The target is a polymerase beta nucleotidyltransferase domain-containing protein from Collinsella.

Target sequence: MKYLVEDCENPSIPVNTLADAASRARAVFSDYPCVVKAVLFGSFSRGEQTDASDVDFFLGLDSTCASSDYLSLLDSLASALGRDVDVTVKLKGATDRFVYNLKTEGRLIYDRARNRDIPSNAA

Starting minibinder sequence: NEEERDEIIKEIIYNIIEELIVFGDGVDYEVLESLLERLKNEEDLEDILAELIFFLSMNYDDPESEDYQYYKSILWKLYRKLKKR

Predicted complex (target, then binder):
Amino acid sequence: MKYLVEDCENPSIPVNTLADAASRARAVFSDYPCVVKAVLFGSFSRGEQTDASDVDFFLGLDSTCASSDYLSLLDSLASALGRDVDVTVKLKGATDRFVYNLKTEGRLIYDRARNRDIPSNAA
Amino acid sequence: NEEERDEIIKEIIYNIIEELIVFGDGVDYEVLESLLERLKNEEDLEDILAELIFFLSMNYDDPESEDYQYYKSILWKLYRKLKKR
């Protein structure tokens, strides 16, 4: 089985910078109407990422998100970024300090409301 | 061997659900027991796993729980393996 790592039909080149991760992730989020906001955080936001690092997201999802939408989104993100992703959608049980750290190091990279206000066919 | 891989995946999913039923505080047992019944009825593993991952993410996503994050990580890896078939 020579293709176990390459069985995914998406790009094999992993993102290595915050900017590239954000750019590819935005393209994915734009295909999923249930995504309201996305915050990139963790090692990529701090510039501490390694070849083994996941890409960490906090996502705001609306009530239209079904299980099939959520899993498709996670798969599309991992495939597009060439890395595992770690997605958090609830802060249940999280300390005020964790929430503060998320807000201070997190990068809001996608906002559905702002994207809907931008002309999609400006050409 | 794809048949052996699927049987191992099913066993892991079954064990994780049983652990959540026994050790999970505030867990909605009805959802978890429904998923076990679907496993016993030979329903599609990808669908069952998707529902389990979604359920945990929406109800038990605790960034400070290493055990919960471990379960989430394992289930996600299994989902990716099934989807690549």
């Amino acid at each position: 089985m020579k293709y176990l790592v390459e069985d995914c039909e998406n790009p094999s080149i992993p993102v290595n910078t915050l900017a590239d991760a954000a750019s590819r992730a935005r393209a994915v989020f734009s295909d999923y109407p249930c995504v309201v906001k996305a915050v990139l955080f963790g090692s990529f936001s701090r510039g501490e990422q390694t070849d083994a690092s996941d890409v960490d997201f906090f996502l705001g999802l609306d009530s239209t998100c079904a299980s099939s939408d959520y899993l498709s989104l996670l798969d599309s993100l991992a495939s597009a970024l060439g890395r595992d992703v770690d997605v958090t959608v609830k802060l249940k049980g999280a300390t005020d300090r964790f929430v503060y750290n998320l807000k201070t190091e997190g990068r809001l990279i996608y906002d559905r409301a702002r994207n809907r206000d931008i002309p999609s066919n400006a050409a | 061997n794809e048949e052996e891989r699927d049987e191992i995946i099913k066993e892991i999913i079954y064990n994780i659900i049983e652990e959540l039923i026994v050790f999970g505080d505030g867990v909605d047992y009805e959802v978890l027991e429904s998923l076990l019944e679907r496993l016993k009825n030979e329903e599609d593993l990808e669908d069952i796993l998707a529902e389990l991952i979604f359920f945990l993410s929406m109800n038990y996503d605790d960034p400070e729980s290493e055990d919960y994050q471990y379960y989430k990580s394992i289930l996600w890896k299994l989902y990716r393996k099934l989807k690549k078939r």

All structures and outcomes here are computed predictions, untested by experiment.

## Step 1: E51D/Q69S

In the starting design, our first parent sequence, E51 hydrogen-bonds to target S67 and Q69 grazes target D86. Is E51D/Q69S tolerated without loss of affinity?

Result: Yes, predicted affinity is about unchanged, and the parent sequence stays. The shorter D51 still reaches target S67, while S69 gives up only a marginal contact.

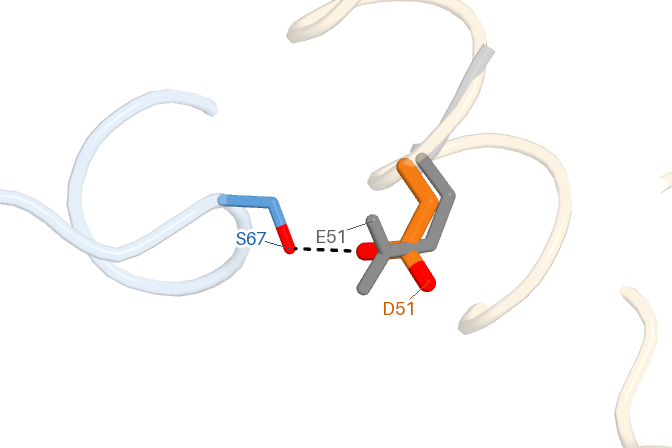
Binder substitution E51D beside target S67, with the old side chain gray, the new one orange and target residues blue. Only one of the repeated predictions is pictured each time, with dashes for its possible hydrogen bonds; only those that persist from model to model count as bonds in the text.

## Step 2: A50G/D62I/E64Y

Binder A50 rests against target L71, D62 brushes target K92 and G93, and E64 hydrogen-bonds to target T95. Does A50G/D62I/E64Y enhance binding?

Result: No, it reduces predicted binding. G50 hardly reaches target L71, and neither I62 nor Y64 holds a lasting contact. Losing the bond to target T95 may contribute, though no substitution is isolated.

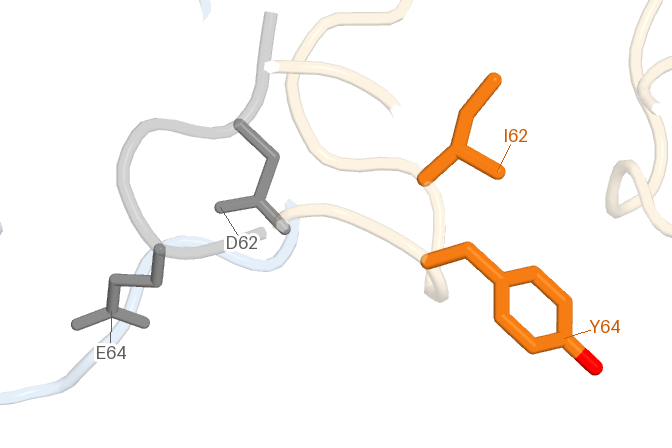
Binder substitutions E64Y and D62I, with the old binder overlaid on the new pose.

## Step 3: P63I/K83L

Binder P63 lies against target A94 and F98, while K83 skims target D75. Is P63I/K83L neutral for binding?

Result: Yes, it is predicted to be neutral and is not kept. I63 meets the same two residues, suggesting that another nonpolar side chain can stand in for proline, and L83 leans on target D75.

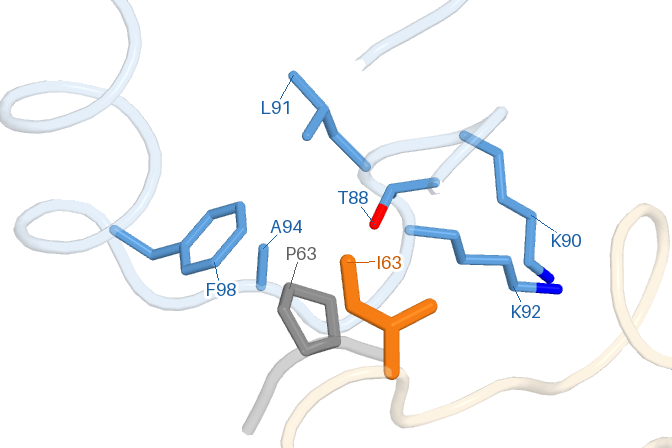
Binder substitution P63I among target T88, L91, A94 and F98.

## Step 4: E51Q/E64D

Binder E51 and E64 hydrogen-bond to target S67 and T95, respectively. Does E51Q/E64D bind more tightly than the parent sequence?

Result: No, it is predicted to bind less tightly. D64 keeps a bond to target T95 and touches target F98, but Q51 loses the bond to target S67, and binder D61 its bond to target V89. These losses may explain the decline.

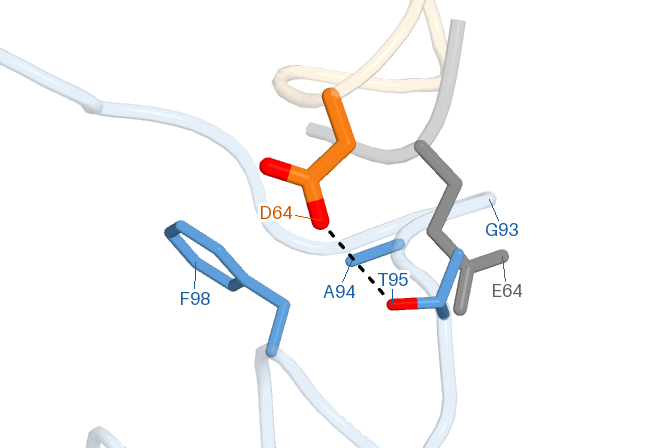
Binder substitution E64D near target G93, A94, T95 and F98.

## Step 5: A50N/E51H/F54T

On the binder's third helix, A50 meets target L71, E51 bonds to target S67, and F54 covers target C65, A66, S67 and Y70. Does A50N/E51H/F54T weaken the binder's hold?

Result: Yes, the predicted hold is far weaker, and the binder cannot be placed reliably. Threonine probably cannot replace the broad aromatic ring, although the other substitutions may share the blame.

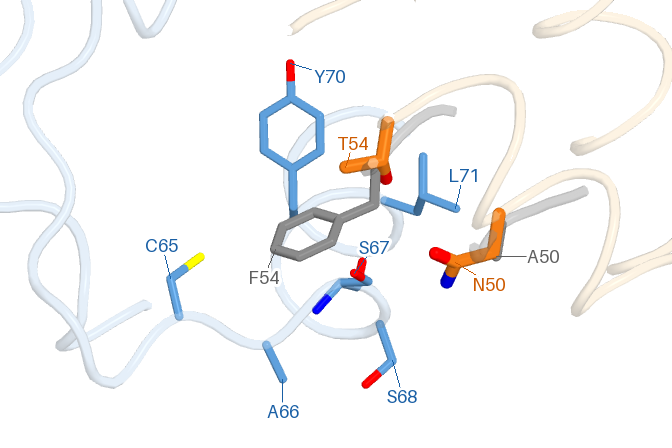
Binder substitutions F54T and A50N with target C65, A66, S67, Y70 and L71.

## Step 6: M58R/D62E

Binder M58 sits against target Y70 and V89, and D62 lightly touches target K92 and G93. Is M58R/D62E tolerated without loss of affinity?

Result: Yes, predicted affinity even improves, and this becomes the parent sequence. Neither new side chain makes much contact. However, the backbone of binder Y60 now bonds to target K90, and binder E64 bonds to the backbone of target T95. Other bonds disappear, so the benefit may come from the loop settling differently.

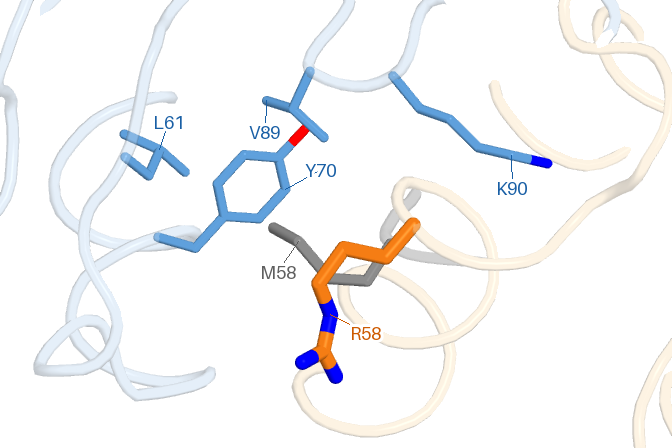
Binder substitution M58R near target L61, Y70, V89 and K90.

## Step 7: S57A/E62G

Binder S57 touches target Y70, though no longer through a hydrogen bond, and E62 grazes target G93. Does S57A/E62G enhance binding?

Result: Yes, it enhances predicted binding, and both substitutions are carried forward. A57 stays against target Y70, while G62 forms a backbone-to-backbone hydrogen bond with target K92. Glycine's flexibility may permit that approach, and alanine suits a helix facing an aromatic ring.

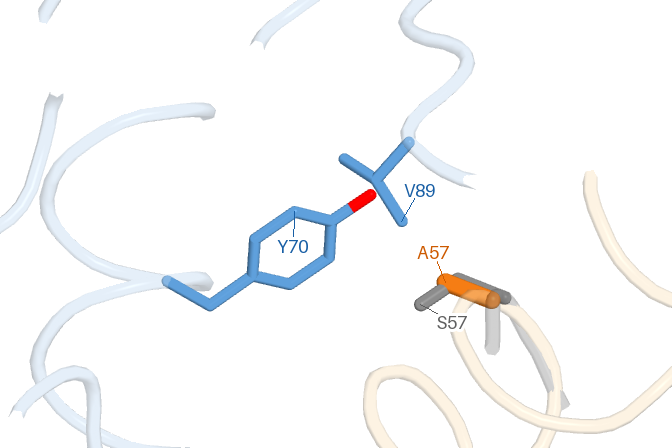
Binder substitution S57A beside target Y70 and V89.

## Step 8: F54Y/E64D/K84H

Binder F54 contacts target L61, C65, A66, S67 and Y70. Binder E64 bonds to target T95, and K84 has no stable partner. Is F54Y/E64D/K84H neutral for binding?

Result: No, it is predicted to be beneficial and becomes the parent sequence. Y54 keeps most of the ring's contacts, and D64 retains the bonds to target T95. H84 gains a hydrogen bond to target D75, and binder R80 one to target S79. Firmer anchoring of the fourth helix is a plausible cause, but no single substitution can claim the gain.

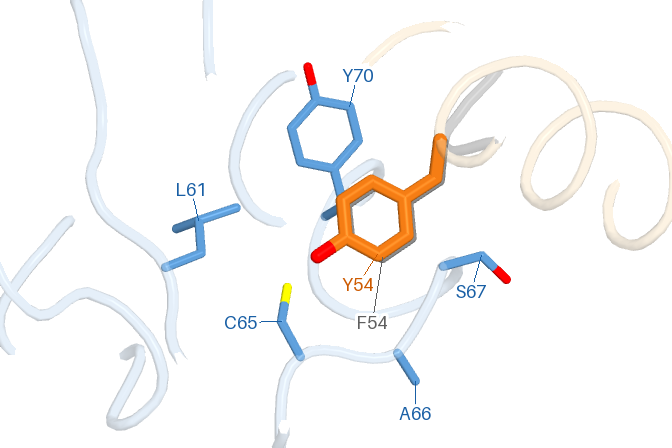
Binder substitution F54Y among target L61, C65, A66, S67 and Y70.

## Step 9: A50E/D61P

Binder A50 touches target S67 and L71, while D61 forms salt bridges with target K90 and K92. Does A50E/D61P bind more tightly than the parent sequence?

Result: No, about as tightly in the prediction, so it is not kept. E50 adds contact with target S68, and P61 only brushes target K92. Either the salt bridges are dispensable or something offsets their loss.

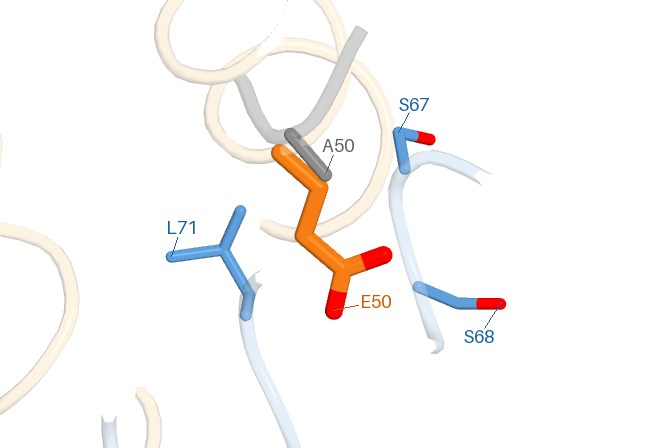
Binder substitution A50E beside target S67, S68 and L71.

## Step 10: A50E/K83F

Binder A50 lies against target S67 and L71, and K83 against target D75. Does A50E/K83F loosen the binder's hold?

Result: Yes, the modelled hold is reduced. E50 again reaches target S68, but F83 finds no lasting partner, and binder R80 and H84 lose contacts with target S79 and D75, respectively. A bulky ring may fit this polar patch poorly.

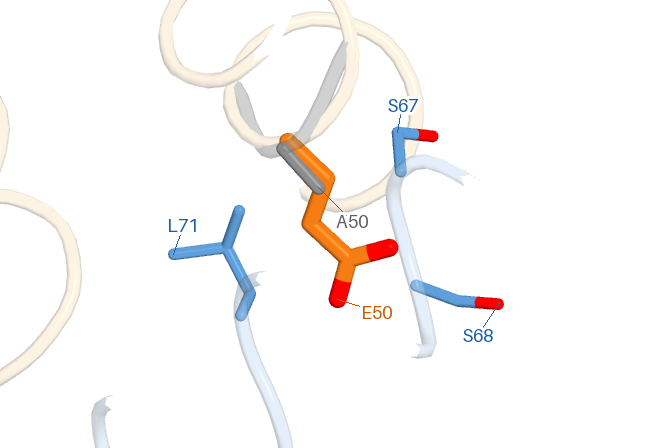
Binder substitution A50E with target S67, S68 and L71.

## Step 11: A57Y/D61V

Binder A57 rests on target Y70, and D61 pairs with target K90 and K92. Is A57Y/D61V tolerated without loss of affinity?

Result: No, predicted affinity falls sharply. Y57 reaches target Y70 and V89, and V61 makes a backbone bond with target G93. Yet the salt bridges vanish, as do the backbone bonds from binder N59 and G62. Since step 9 tolerates losing the bridges, the large tyrosine may be displacing the loop, or valine may reshape it.

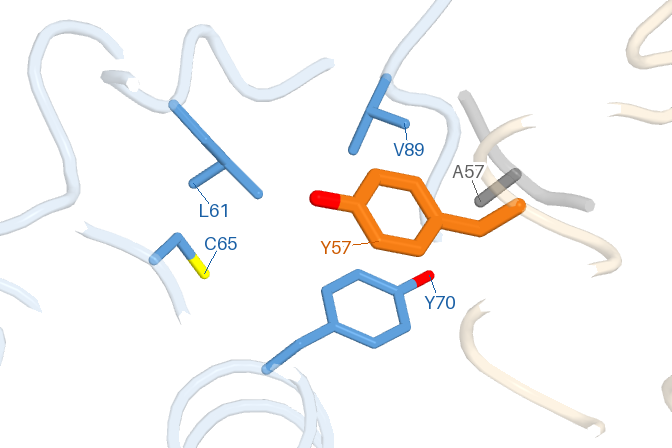
Binder substitution A57Y near target L61, C65, Y70 and V89.

## Step 12: D61K/Y79Q

Binder D61 engages target K90 and K92, while Y79 leans on target L71. Does D61K/Y79Q enhance binding?

Result: No, it greatly reduces predicted binding, and no dependable bound arrangement emerges. K61 would put a positive charge beside the target's lysines, and Q79 would remove aromatic cover from its leucine. Either could be costly.

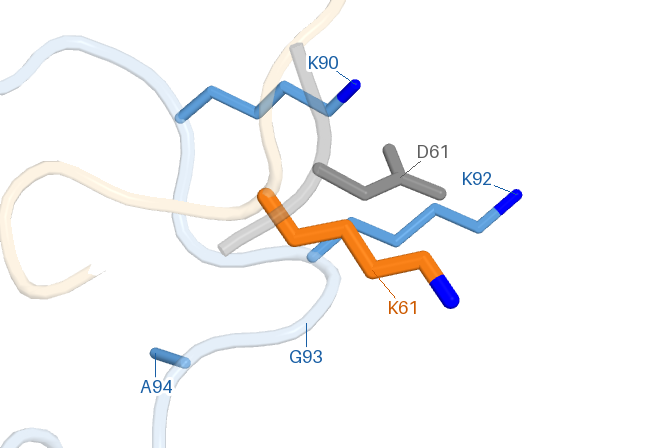
Binder substitution D61K overlaid on the earlier design's pose, near target K90, K92, G93 and A94.

## Step 13: R58M/H84N

Binder R58 skims target V89 and K90, and H84 hydrogen-bonds to target D75. Is R58M/H84N neutral for binding?

Result: No, it is predicted to be detrimental. M58 settles against target V89, but N84 leaves target D75 and merely grazes target C8, while binder R80 loses its bond to target S79. This again suggests that the end of the fourth helix matters.

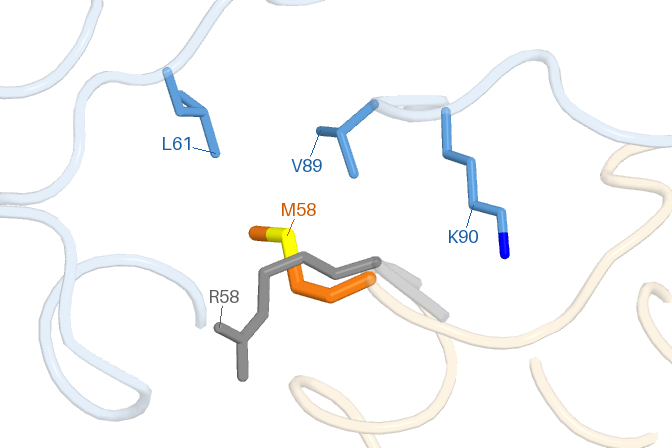
Binder substitution R58M near target L61, V89 and K90.

## Step 14: A57S/N59H

Binder A57 touches target Y70, and the backbone of binder N59 bonds to target K90. Does A57S/N59H bind more tightly than the parent sequence?

Result: No, its computed binding is weaker. S57 still meets target Y70, but H59 only brushes target K90. Although binder E51 and Y60 gain hydrogen bonds, D61 loses its bridge to target K90 and G62 its bond to target K92, suggesting a less favorable loop fit.

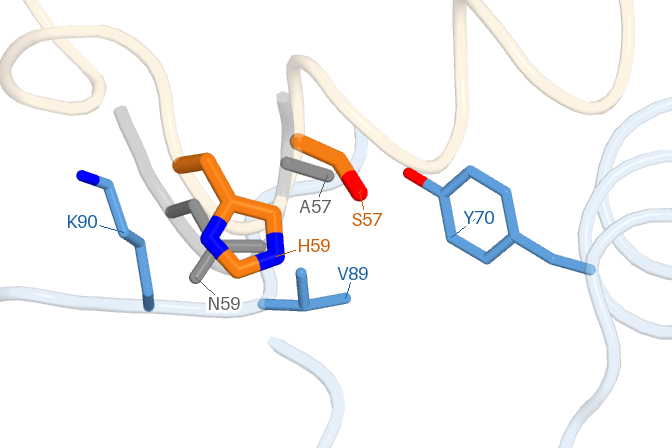
Binder substitutions A57S and N59H with target Y70, V89 and K90.

## Step 15: E46L/Y54F

Binder E46 has no regular target partner, while Y54 covers target C65, A66, S67 and Y70. Does E46L/Y54F reduce how well the binder holds on?

Result: Yes, the predicted hold is much weaker. F54 occupies the same patch, but the binder shifts, and its K72 loses links to target D86 and V87. Earlier parent sequences accommodate F54, so local contacts do not explain the shift.

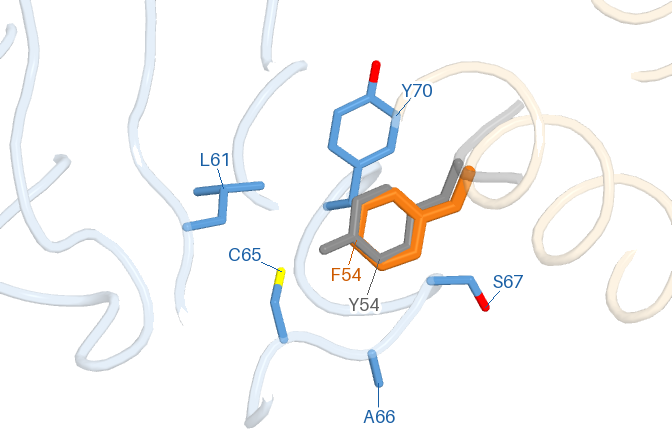
Binder substitution Y54F among target L61, C65, A66, S67 and Y70.

## Step 16: N15S/A50E/I53Y

Binder N15 makes no persistent target contact, A50 touches target S67 and L71, and I53 also meets target L71. Is N15S/A50E/I53Y tolerated without loss of affinity?

Result: Yes, predicted affinity is about unchanged, and the parent sequence stays. S15 remains unengaged, E50 adds target S68, and Y53 spreads across target Y70, L71 and L74. More contact brings no evident gain here.

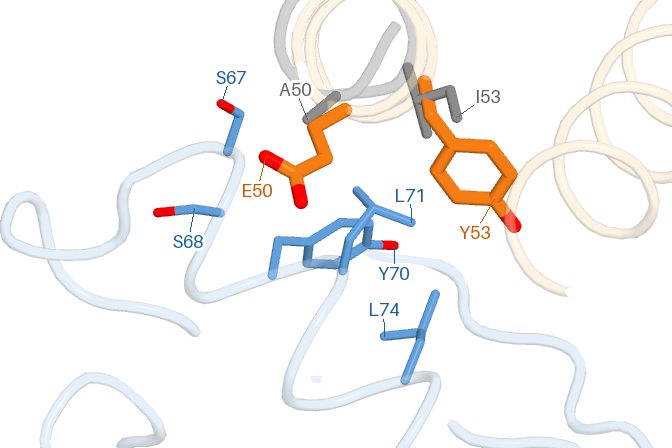
Binder substitutions A50E and I53Y beside target S67, S68, Y70, L71 and L74.

## What this target wants

The best design comes from step 8 and is predicted to bind far better than the start. It carries F54Y/S57A/M58R/D62G/E64D/K84H.

Final sequence: NEEERDEIIKEIIYNIIEELIVFGDGVDYEVLESLLERLKNEEDLEDILAELIYFLARNYDGPDSEDYQYYKSILWKLYRKLKHR

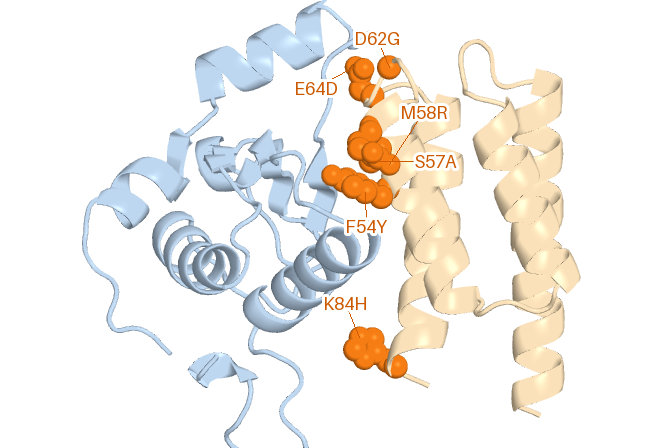
The final complex, with the target pale blue, the binder pale orange and side chains that differ from the start as orange spheres.

The predictions favor nonpolar cover around target Y70 and L71, supplied by binder A50, I53, W76 and Y79, an aromatic Y54 and a small A57. Along target K90 to F98, they favor backbone bonds from binder N59 and a flexible G62, a nonpolar residue at binder position 63, and an acidic one at 64 to meet target T95. Binder D61 complements the target's lysines, although a variant with proline there is tolerated. On the fourth helix, they favor binder K72 opposite target D86, with R80 and H84 bonding to target D75.

Because substitutions come in groups, the warnings are tentative. The predictions disfavor binder variants that remove the ring at 54 or 79, put a bulky ring at 57 or 83, place a positive charge at 61, or give up the hydrogen bonds at 64 or 84.